# A nanobody against an archaeal glutaredoxin family protein

The target, a glutaredoxin family protein from a Candidatus Bathyarchaeota archaeon: METVIVDGTNTKNKVFLYTLSTCGWCKKLRELLSENSVRYEYMELDKATREDQLEAVEELKARKLPVAFPITVINDETVIQGFKKDELVGALGL

The starting nanobody: QVQLQESGGGLVQAGGSLRLSCAASGSISDDDSMGWYRQAPGKQREFVAISYSGFTIYAGSVKGRFTISRDNAKNTVYLQMNSLEPEDTAVYYCNVFKNNEYYWGQGTQVTVSA

The predicted pose of the binder on its target:
């Protein structure tokens, strides 16, 4: 499984993103995180192996979420689907 | 608000084919995802396929038999279903993710007889 870590001085939360490389909302999400110096890890699902894609789909199914991107997982607990700026700012304390 | 209308469902014998269509109100762009879900009696709604900017994912149970495609000029997504099995019997729902919001159709019934 290939993921990318984007370093940052704000490590208050563990942040993981499910993204697509061609997704405009995913780009805006990463811009928001970088503008606030948030350390995060992300996967580009369209560049992932088929096995990793299916694993992500099963994870979304287990959480009763549709397959839509971006998805932000905070501290392995809180999930925000889509680029919902006000929710992201609140959840991350930005 | 996006309104979605599915069509093309019906009764088909096992081994047969159907093509589902879903028309969306308003413009659908490359940044919008379109997809299909289904719900069989007594089961949870399950993912079937998604199309986003040339990228597709299929559920393992339908891979190789179903093909999703879209025509953005017509704001329409299609699901070509081949080699249908009785286990494919379900209500099929169109789904669009646009402007960070989900939109769902009312569903179209597909029934596959033995």

Residues are numbered sequentially along each chain, not by an antibody scheme. The site took in the target's loop from Leu20 to Cys23 and neighbouring Trp25, a helical face from Leu45 to Lys61, the loop from Pro66 to Phe69, and the stretch from Gln81 to Phe83. The nanobody's CDR2 lay against Leu20 and the helical face, its framework Tyr37 and Phe47 met the target's Val67, and CDR3 reached across Ala68 and Gly82.

All structures and outcomes here are unverified predictions from a structural model, not measurements. Each design carried mutations in the nanobody and was compared with the current lead, initially the starting sequence.

## CDR2 and the edges of the site

The first design changed phenylalanine 55 to serine and tyrosine 58 to asparagine, and predicted affinity fell. Phe55 had packed against the target's Leu20, Leu45, Asp46 and Gln53, whereas Tyr58 only grazed its Leu54. Serine would cover much less of that patch, but the model could not place this variant reliably, and the mutations cannot be separated.

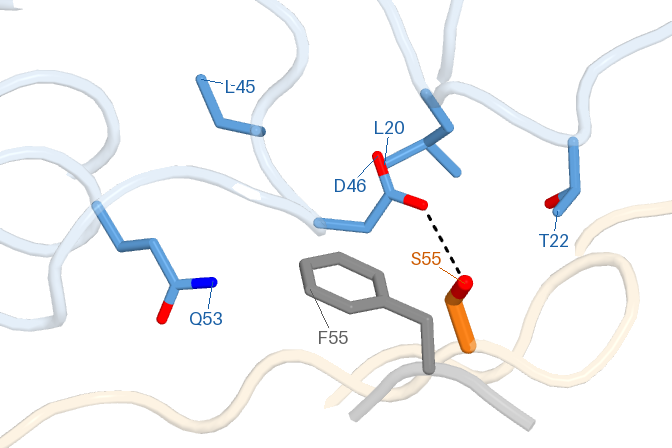
Phenylalanine 55 to serine, with the old side chain gray, the new one orange, and the target's Leu20, Leu45, Asp46 and Gln53 blue. Here and below, any dashes link polar atoms that lie close in one sampled model; only those that persist from model to model count as bonds in the text.

With phenylalanine 55 to histidine alone, the modelled association deteriorated sharply. Histidine keeps a flat ring but is smaller and more polar. No dependable pose emerged, so I can only infer that, in these surroundings, it did not make up for phenylalanine's packing on the target's leucines.

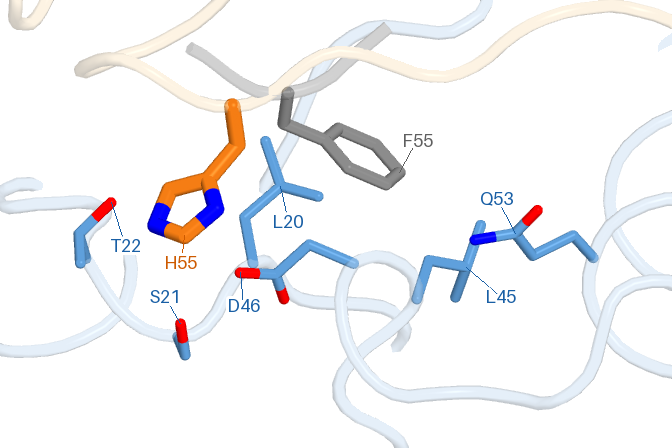
Phenylalanine 55 to histidine, near the target's Leu20, Thr22, Leu45 and Asp46.

Under asparagine 100 to leucine, in CDR3, the predicted interface became weaker. Asn100 had rested on the target's Trp25, Gly82 and Phe83 and hydrogen bonded to the Phe83 backbone. Leucine is similar in size, but its side chain cannot hydrogen bond, a plausible cause even though the new pose was uncertain.

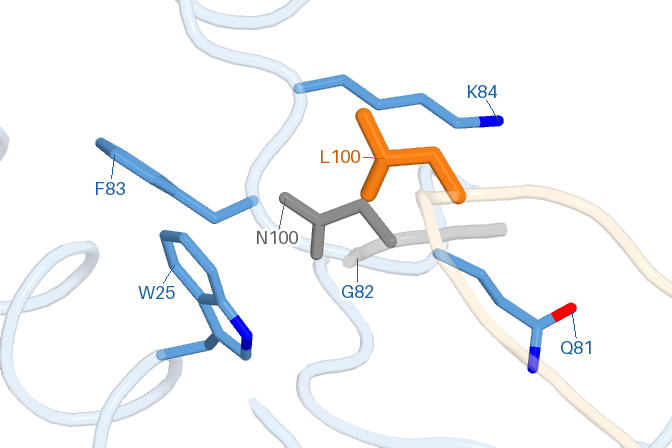
Asparagine 100 to leucine, beside the target's Trp25, Gly82 and Phe83.

Think of aspartate 31 to leucine with tyrosine 52 to phenylalanine as a predicted downgrade to binding. Asp31, in CDR1, had brushed the target's Thr22 and Gly24, and Tyr52, in CDR2, had packed on its Leu20 and Cys23. Both mutations removed polar groups beside this loop, but an unsettled model left the responsibility unclear.

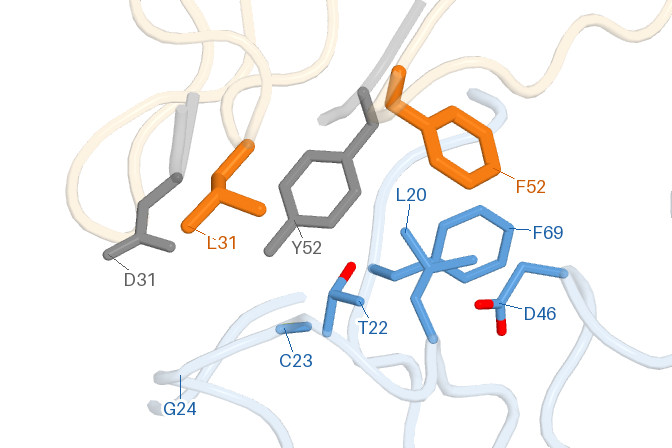
Tyrosine 52 to phenylalanine and aspartate 31 to leucine, by the target's Leu20, Thr22, Cys23 and Gly24.

Changing phenylalanine 55 to tyrosine lowered predicted affinity greatly. The only addition was a hydroxyl, which needs both room and a partner. Perhaps it found neither between the target's Leu20 and Asp46, although there was no trustworthy pose in which to check.

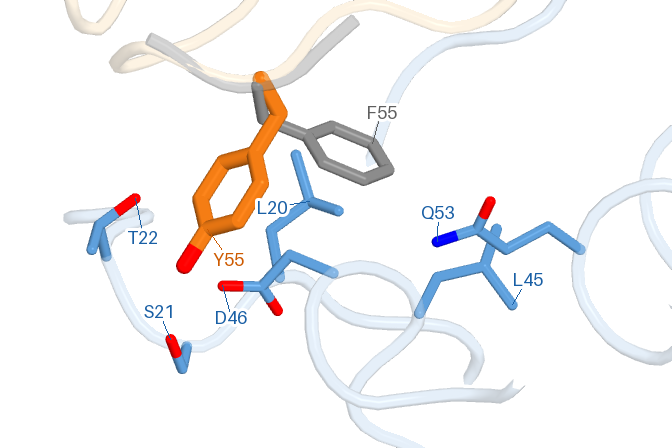
Phenylalanine 55 to tyrosine, overlaid on the earlier design's pose, with the target's Leu20, Leu45, Asp46 and Gln53.

With phenylalanine 55 to glutamine, the computed association was much poorer, and the nanobody's placement was again doubtful. A flexible amide seemed unable to replace the ring that had spread across the target's Leu20, Leu45, Asp46 and Gln53.

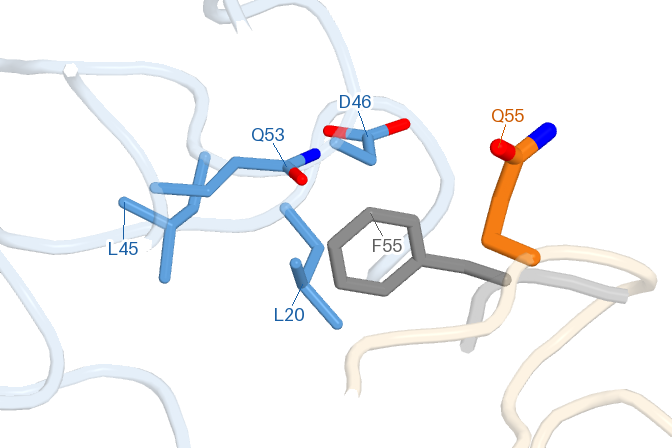
Phenylalanine 55 to glutamine, facing the target's Leu20, Leu45, Asp46 and Gln53.

## CDR3 and CDR1, around Gly82 and Gly24

Under phenylalanine 97 to methionine and asparagine 100 to phenylalanine, the modelled interface became far weaker. The pair removed both the ring lying on the target's Ala68 and Gly82 and the amide by its Phe83 backbone. Either loss could have mattered, and the model offered no firm arrangement to distinguish them.

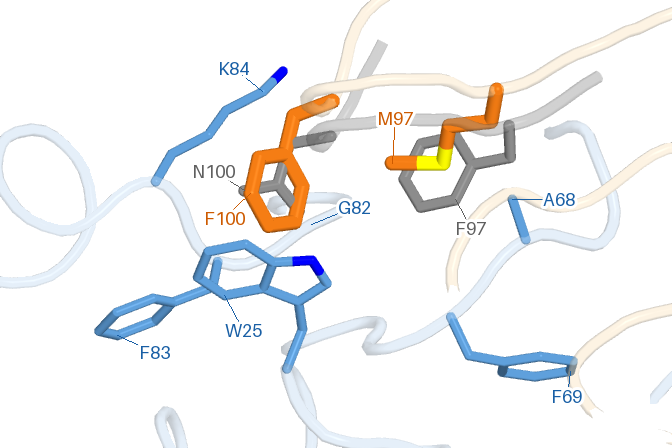
Asparagine 100 to phenylalanine and phenylalanine 97 to methionine, with the target's Trp25, Ala68, Gly82 and Phe83.

Phenylalanine 97 to leucine, on its own, was a large predicted downgrade. The target's Ala68 and Gly82 have little or no side chain, and such surfaces often suit a flat ring. The pose was unresolved, but leucine's result suggests that being hydrophobic was not enough.

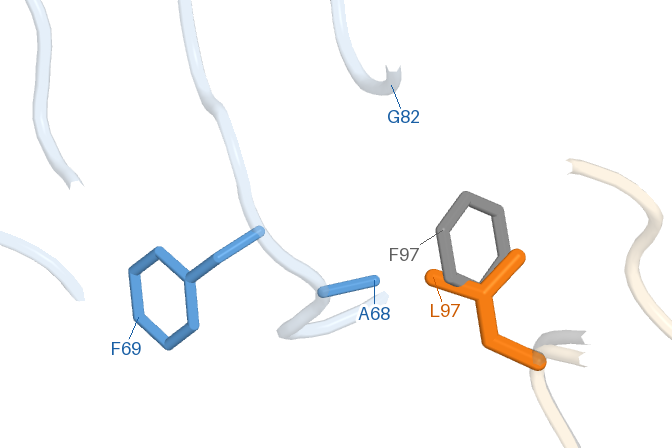
Phenylalanine 97 to leucine, over the target's Ala68, Phe69 and Gly82.

The next design changed aspartate 31 to threonine, and its predicted affinity dropped. Threonine kept no steady contact where aspartate had lightly touched the target's Thr22 and Gly24, and the nanobody's Asn100 lost its packing on the target's Trp25. Even this marginal residue may have helped position the neighbouring loops.

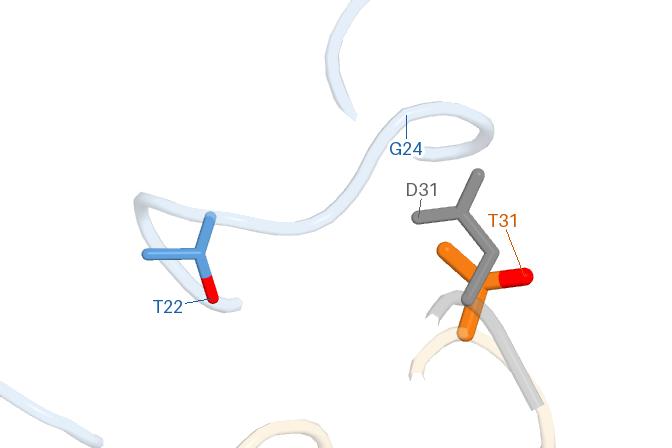
Aspartate 31 to threonine, near the target's Thr22 and Gly24.

With aspartate 31 to alanine and phenylalanine 97 to arginine, the modelled association worsened severely. Arginine brought a charge to the uncharged surface at the target's Ala68 and Gly82, while alanine removed the carboxylate near its Gly24. Both positions had already proved sensitive, and no convincing pose showed which mattered more.

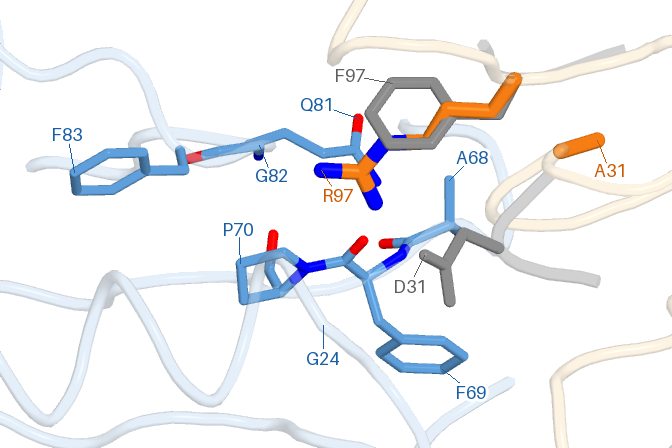
Phenylalanine 97 to arginine and aspartate 31 to alanine, overlaid on the earlier design's pose, with the target's Gly24, Ala68, Gln81 and Gly82.

## The Val67 loop and the helical face

Under isoleucine 50 to threonine, in CDR2, the predicted interface became neither stronger nor weaker. Threonine, also branched at its beta carbon, still packed on the target's Val67, and the nanobody's Ile57 gained contact with the target's Phe69. A smaller branch apparently sufficed, but the current lead kept isoleucine.

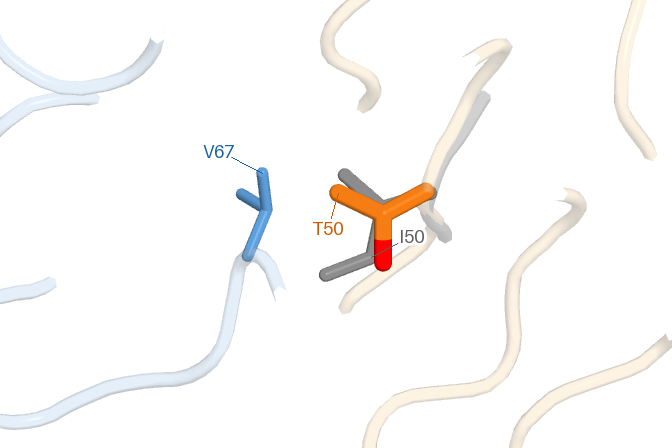
Isoleucine 50 to threonine, against the target's Val67.

Phenylalanine 55 to leucine with asparagine 100 to aspartate counted as a computed downgrade. Leucine offered less surface to the target's Leu20 and Leu45. Aspartate kept asparagine's shape but could no longer donate a side-chain hydrogen bond, which the target's Phe83 backbone may require. With the pose in doubt, both remain conjectures.

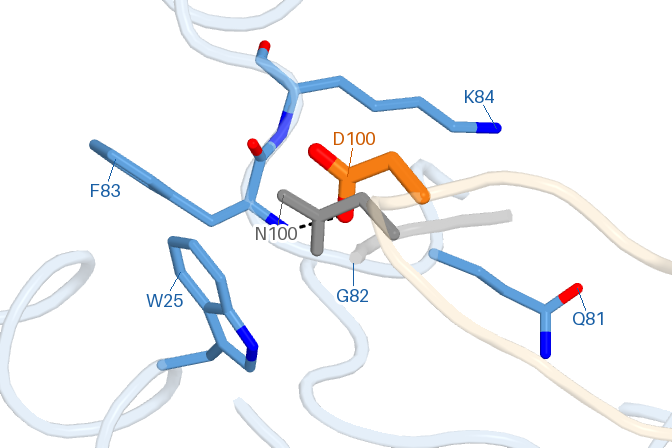
Asparagine 100 to aspartate, beside the target's Trp25, Phe83 and Lys84.

Changing serine 33 to glutamine and alanine 59 to aspartate raised predicted affinity. Neither original residue had made steady contact. Gln33, in CDR1, now packed on the target's Phe69 and hydrogen bonded to its backbone, while Asp59, in CDR2, formed a salt bridge with the target's Lys61 despite the like charge of nearby Glu58.

Elsewhere, the nanobody's Tyr52 gained hydrogen bonds to the target's backbone at Thr22 and Cys23, and its Gln44 met the target's Lys64. The longer side chains probably helped by reaching unused partners, though the credit belongs to the pair. This design became the current lead.

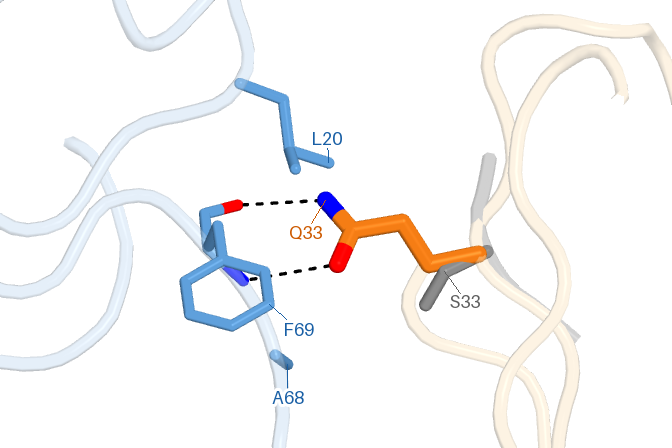
Serine 33 to glutamine, with the target's Leu20, Ala68 and Phe69.

With phenylalanine 55 to leucine and aspartate 59 back to alanine, the modelled association deteriorated heavily. Leu55 retained the target's Asp46 but lost Leu20, Leu45 and Gln53. Ala59 gave up the salt bridge and merely skimmed the target's Leu54, and the nanobody's Gln44 left the target's Lys64. Lost packing and lost charge pairing may both have contributed.

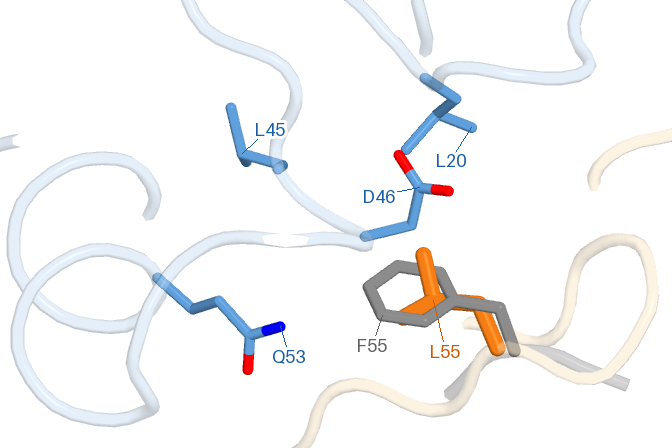
Phenylalanine 55 to leucine, among the target's Leu20, Leu45, Asp46 and Gln53.

## CDR3 beside Pro66 and Gln81

Under tyrosine 102 to glutamate, the predicted interface became stronger. Tyrosine had packed on the target's Pro66, Ala68 and Gln81 and hydrogen bonded to Gln81, whereas glutamate kept only Pro66. The nanobody's Phe97, however, gained packing on Gln81. Removing one ring may have let the other settle, although the contacts do not fully explain the gain. Glu102 joined Gln33 and Asp59 in the current lead.

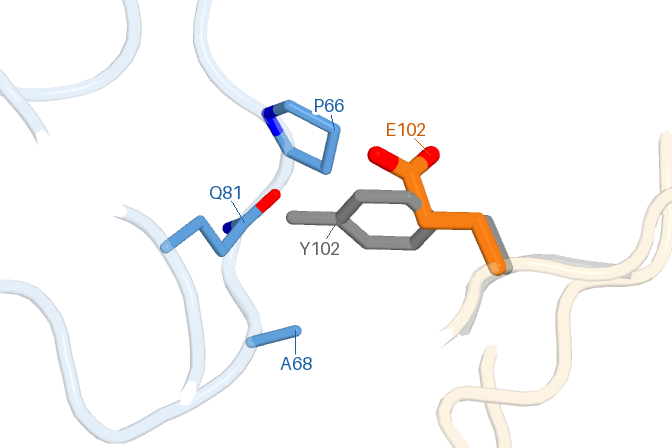
Tyrosine 102 to glutamate, near the target's Pro66, Ala68 and Gln81.

Think of phenylalanine 97 to isoleucine as a major downgrade to predicted binding. Isoleucine held the target's Ala68 but no longer reached Gln81 or Gly82, and the nanobody's Glu102 came off the target's Pro66. As with leucine, a branched aliphatic group seemed a poor substitute for a broad ring.

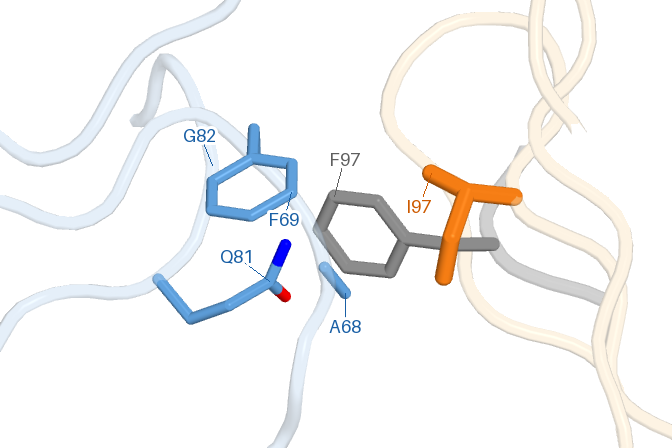
Phenylalanine 97 to isoleucine, over the target's Ala68, Gln81 and Gly82.

Changing asparagine 99 to tyrosine and glutamate 102 to glycine reduced predicted affinity. Asn99 had just reached the target's Trp25 and Glu102 had packed on its Pro66, but neither replacement made steady contact. The nanobody's Trp104 picked up Pro66, while its Ile57 lost the target's Leu45 and its Asp59 lost the bridge to Lys61. Such distant losses suggest that the whole nanobody shifted.

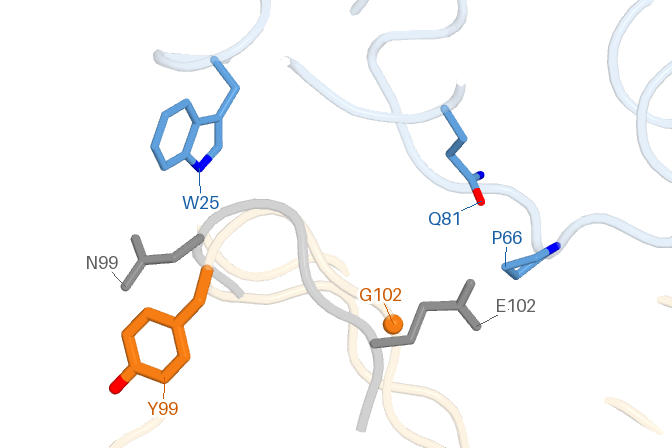
Asparagine 99 to tyrosine and glutamate 102 to glycine, with the target's Trp25, Pro66 and Gln81.

## CDR2 between Thr22 and Asp46

With tyrosine 52 to glutamine and phenylalanine 55 to histidine, the modelled association improved. Gln52 kept the target's Leu20 but gave up tyrosine's contacts with Thr22 and Cys23, instead packing on Phe69 and hydrogen bonding to its backbone, a role the nanobody's Gln33 relinquished. His55 left the target's Leu20 and Leu45, stayed against Asp46, and hydrogen bonded to both Thr22 and Asp46.

The nanobody's Asp31 now packed on the target's Cys23 and bonded to the Gly24 backbone, and the backbone of its Ser53 bonded to the target's Thr22. Histidine alone had fared very poorly in the starting design, so the smaller residue at 52 may have let this polar network form, though the intervening mutations could also have contributed. Both mutations were kept.

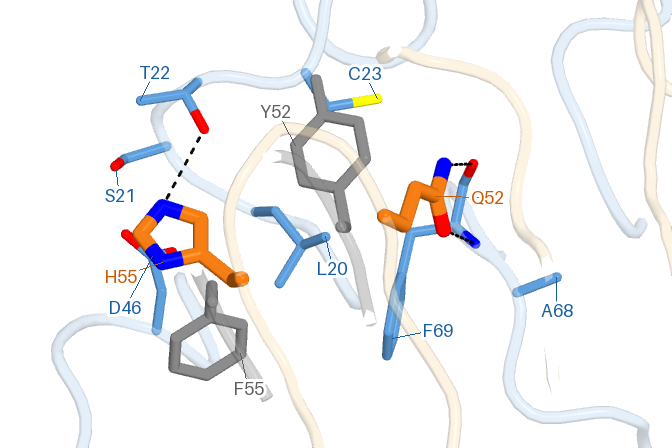
Tyrosine 52 to glutamine and phenylalanine 55 to histidine, with the target's Leu20, Thr22, Asp46 and Phe69.

## What the target wants from a binder

That last design was the best overall, with a confidently modelled interface and predicted binding far better than the start's. It carried Gln33, Gln52, His55, Asp59 and Glu102.

Its sequence: QVQLQESGGGLVQAGGSLRLSCAASGSISDDDQMGWYRQAPGKQREFVAISQSGHTIYDGSVKGRFTISRDNAKNTVYLQMNSLEPEDTAVYYCNVFKNNEEYWGQGTQVTVSA

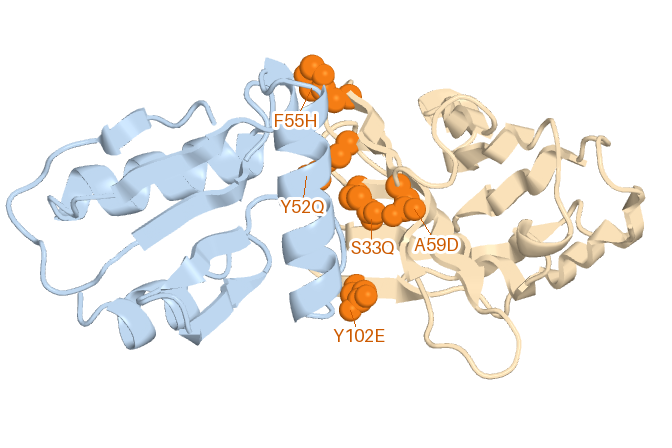
The final complex, with the target pale blue, the nanobody pale orange, and side chains that differ from the start as orange spheres.

The predictions favor a flat aromatic ring at nanobody position 97, over the target's Ala68 and Gln81, and asparagine at 100 to bond with the target's Phe83 backbone. Around the target's Val67 they retain the nanobody's Tyr37, Phe47 and a branched residue at 50, either isoleucine or threonine. They also favor aspartate at 31 beside the target's Gly24 and, as a pair, glutamine at 33 near its Ala68 with aspartate at 59 facing its Lys61. At 102, glutamate was preferred to tyrosine despite making no steady contact in the final model.

Nanobody positions 52 and 55 are best chosen together. Tyrosine with phenylalanine packed against the target's leucines, but the predictions preferred glutamine with histidine, bonding to its Phe69 backbone, Thr22 and Asp46. They argue against replacing Phe55 in isolation, putting aliphatic side chains at 97, or trading the polar groups at 31 and 100 for hydrophobic bulk.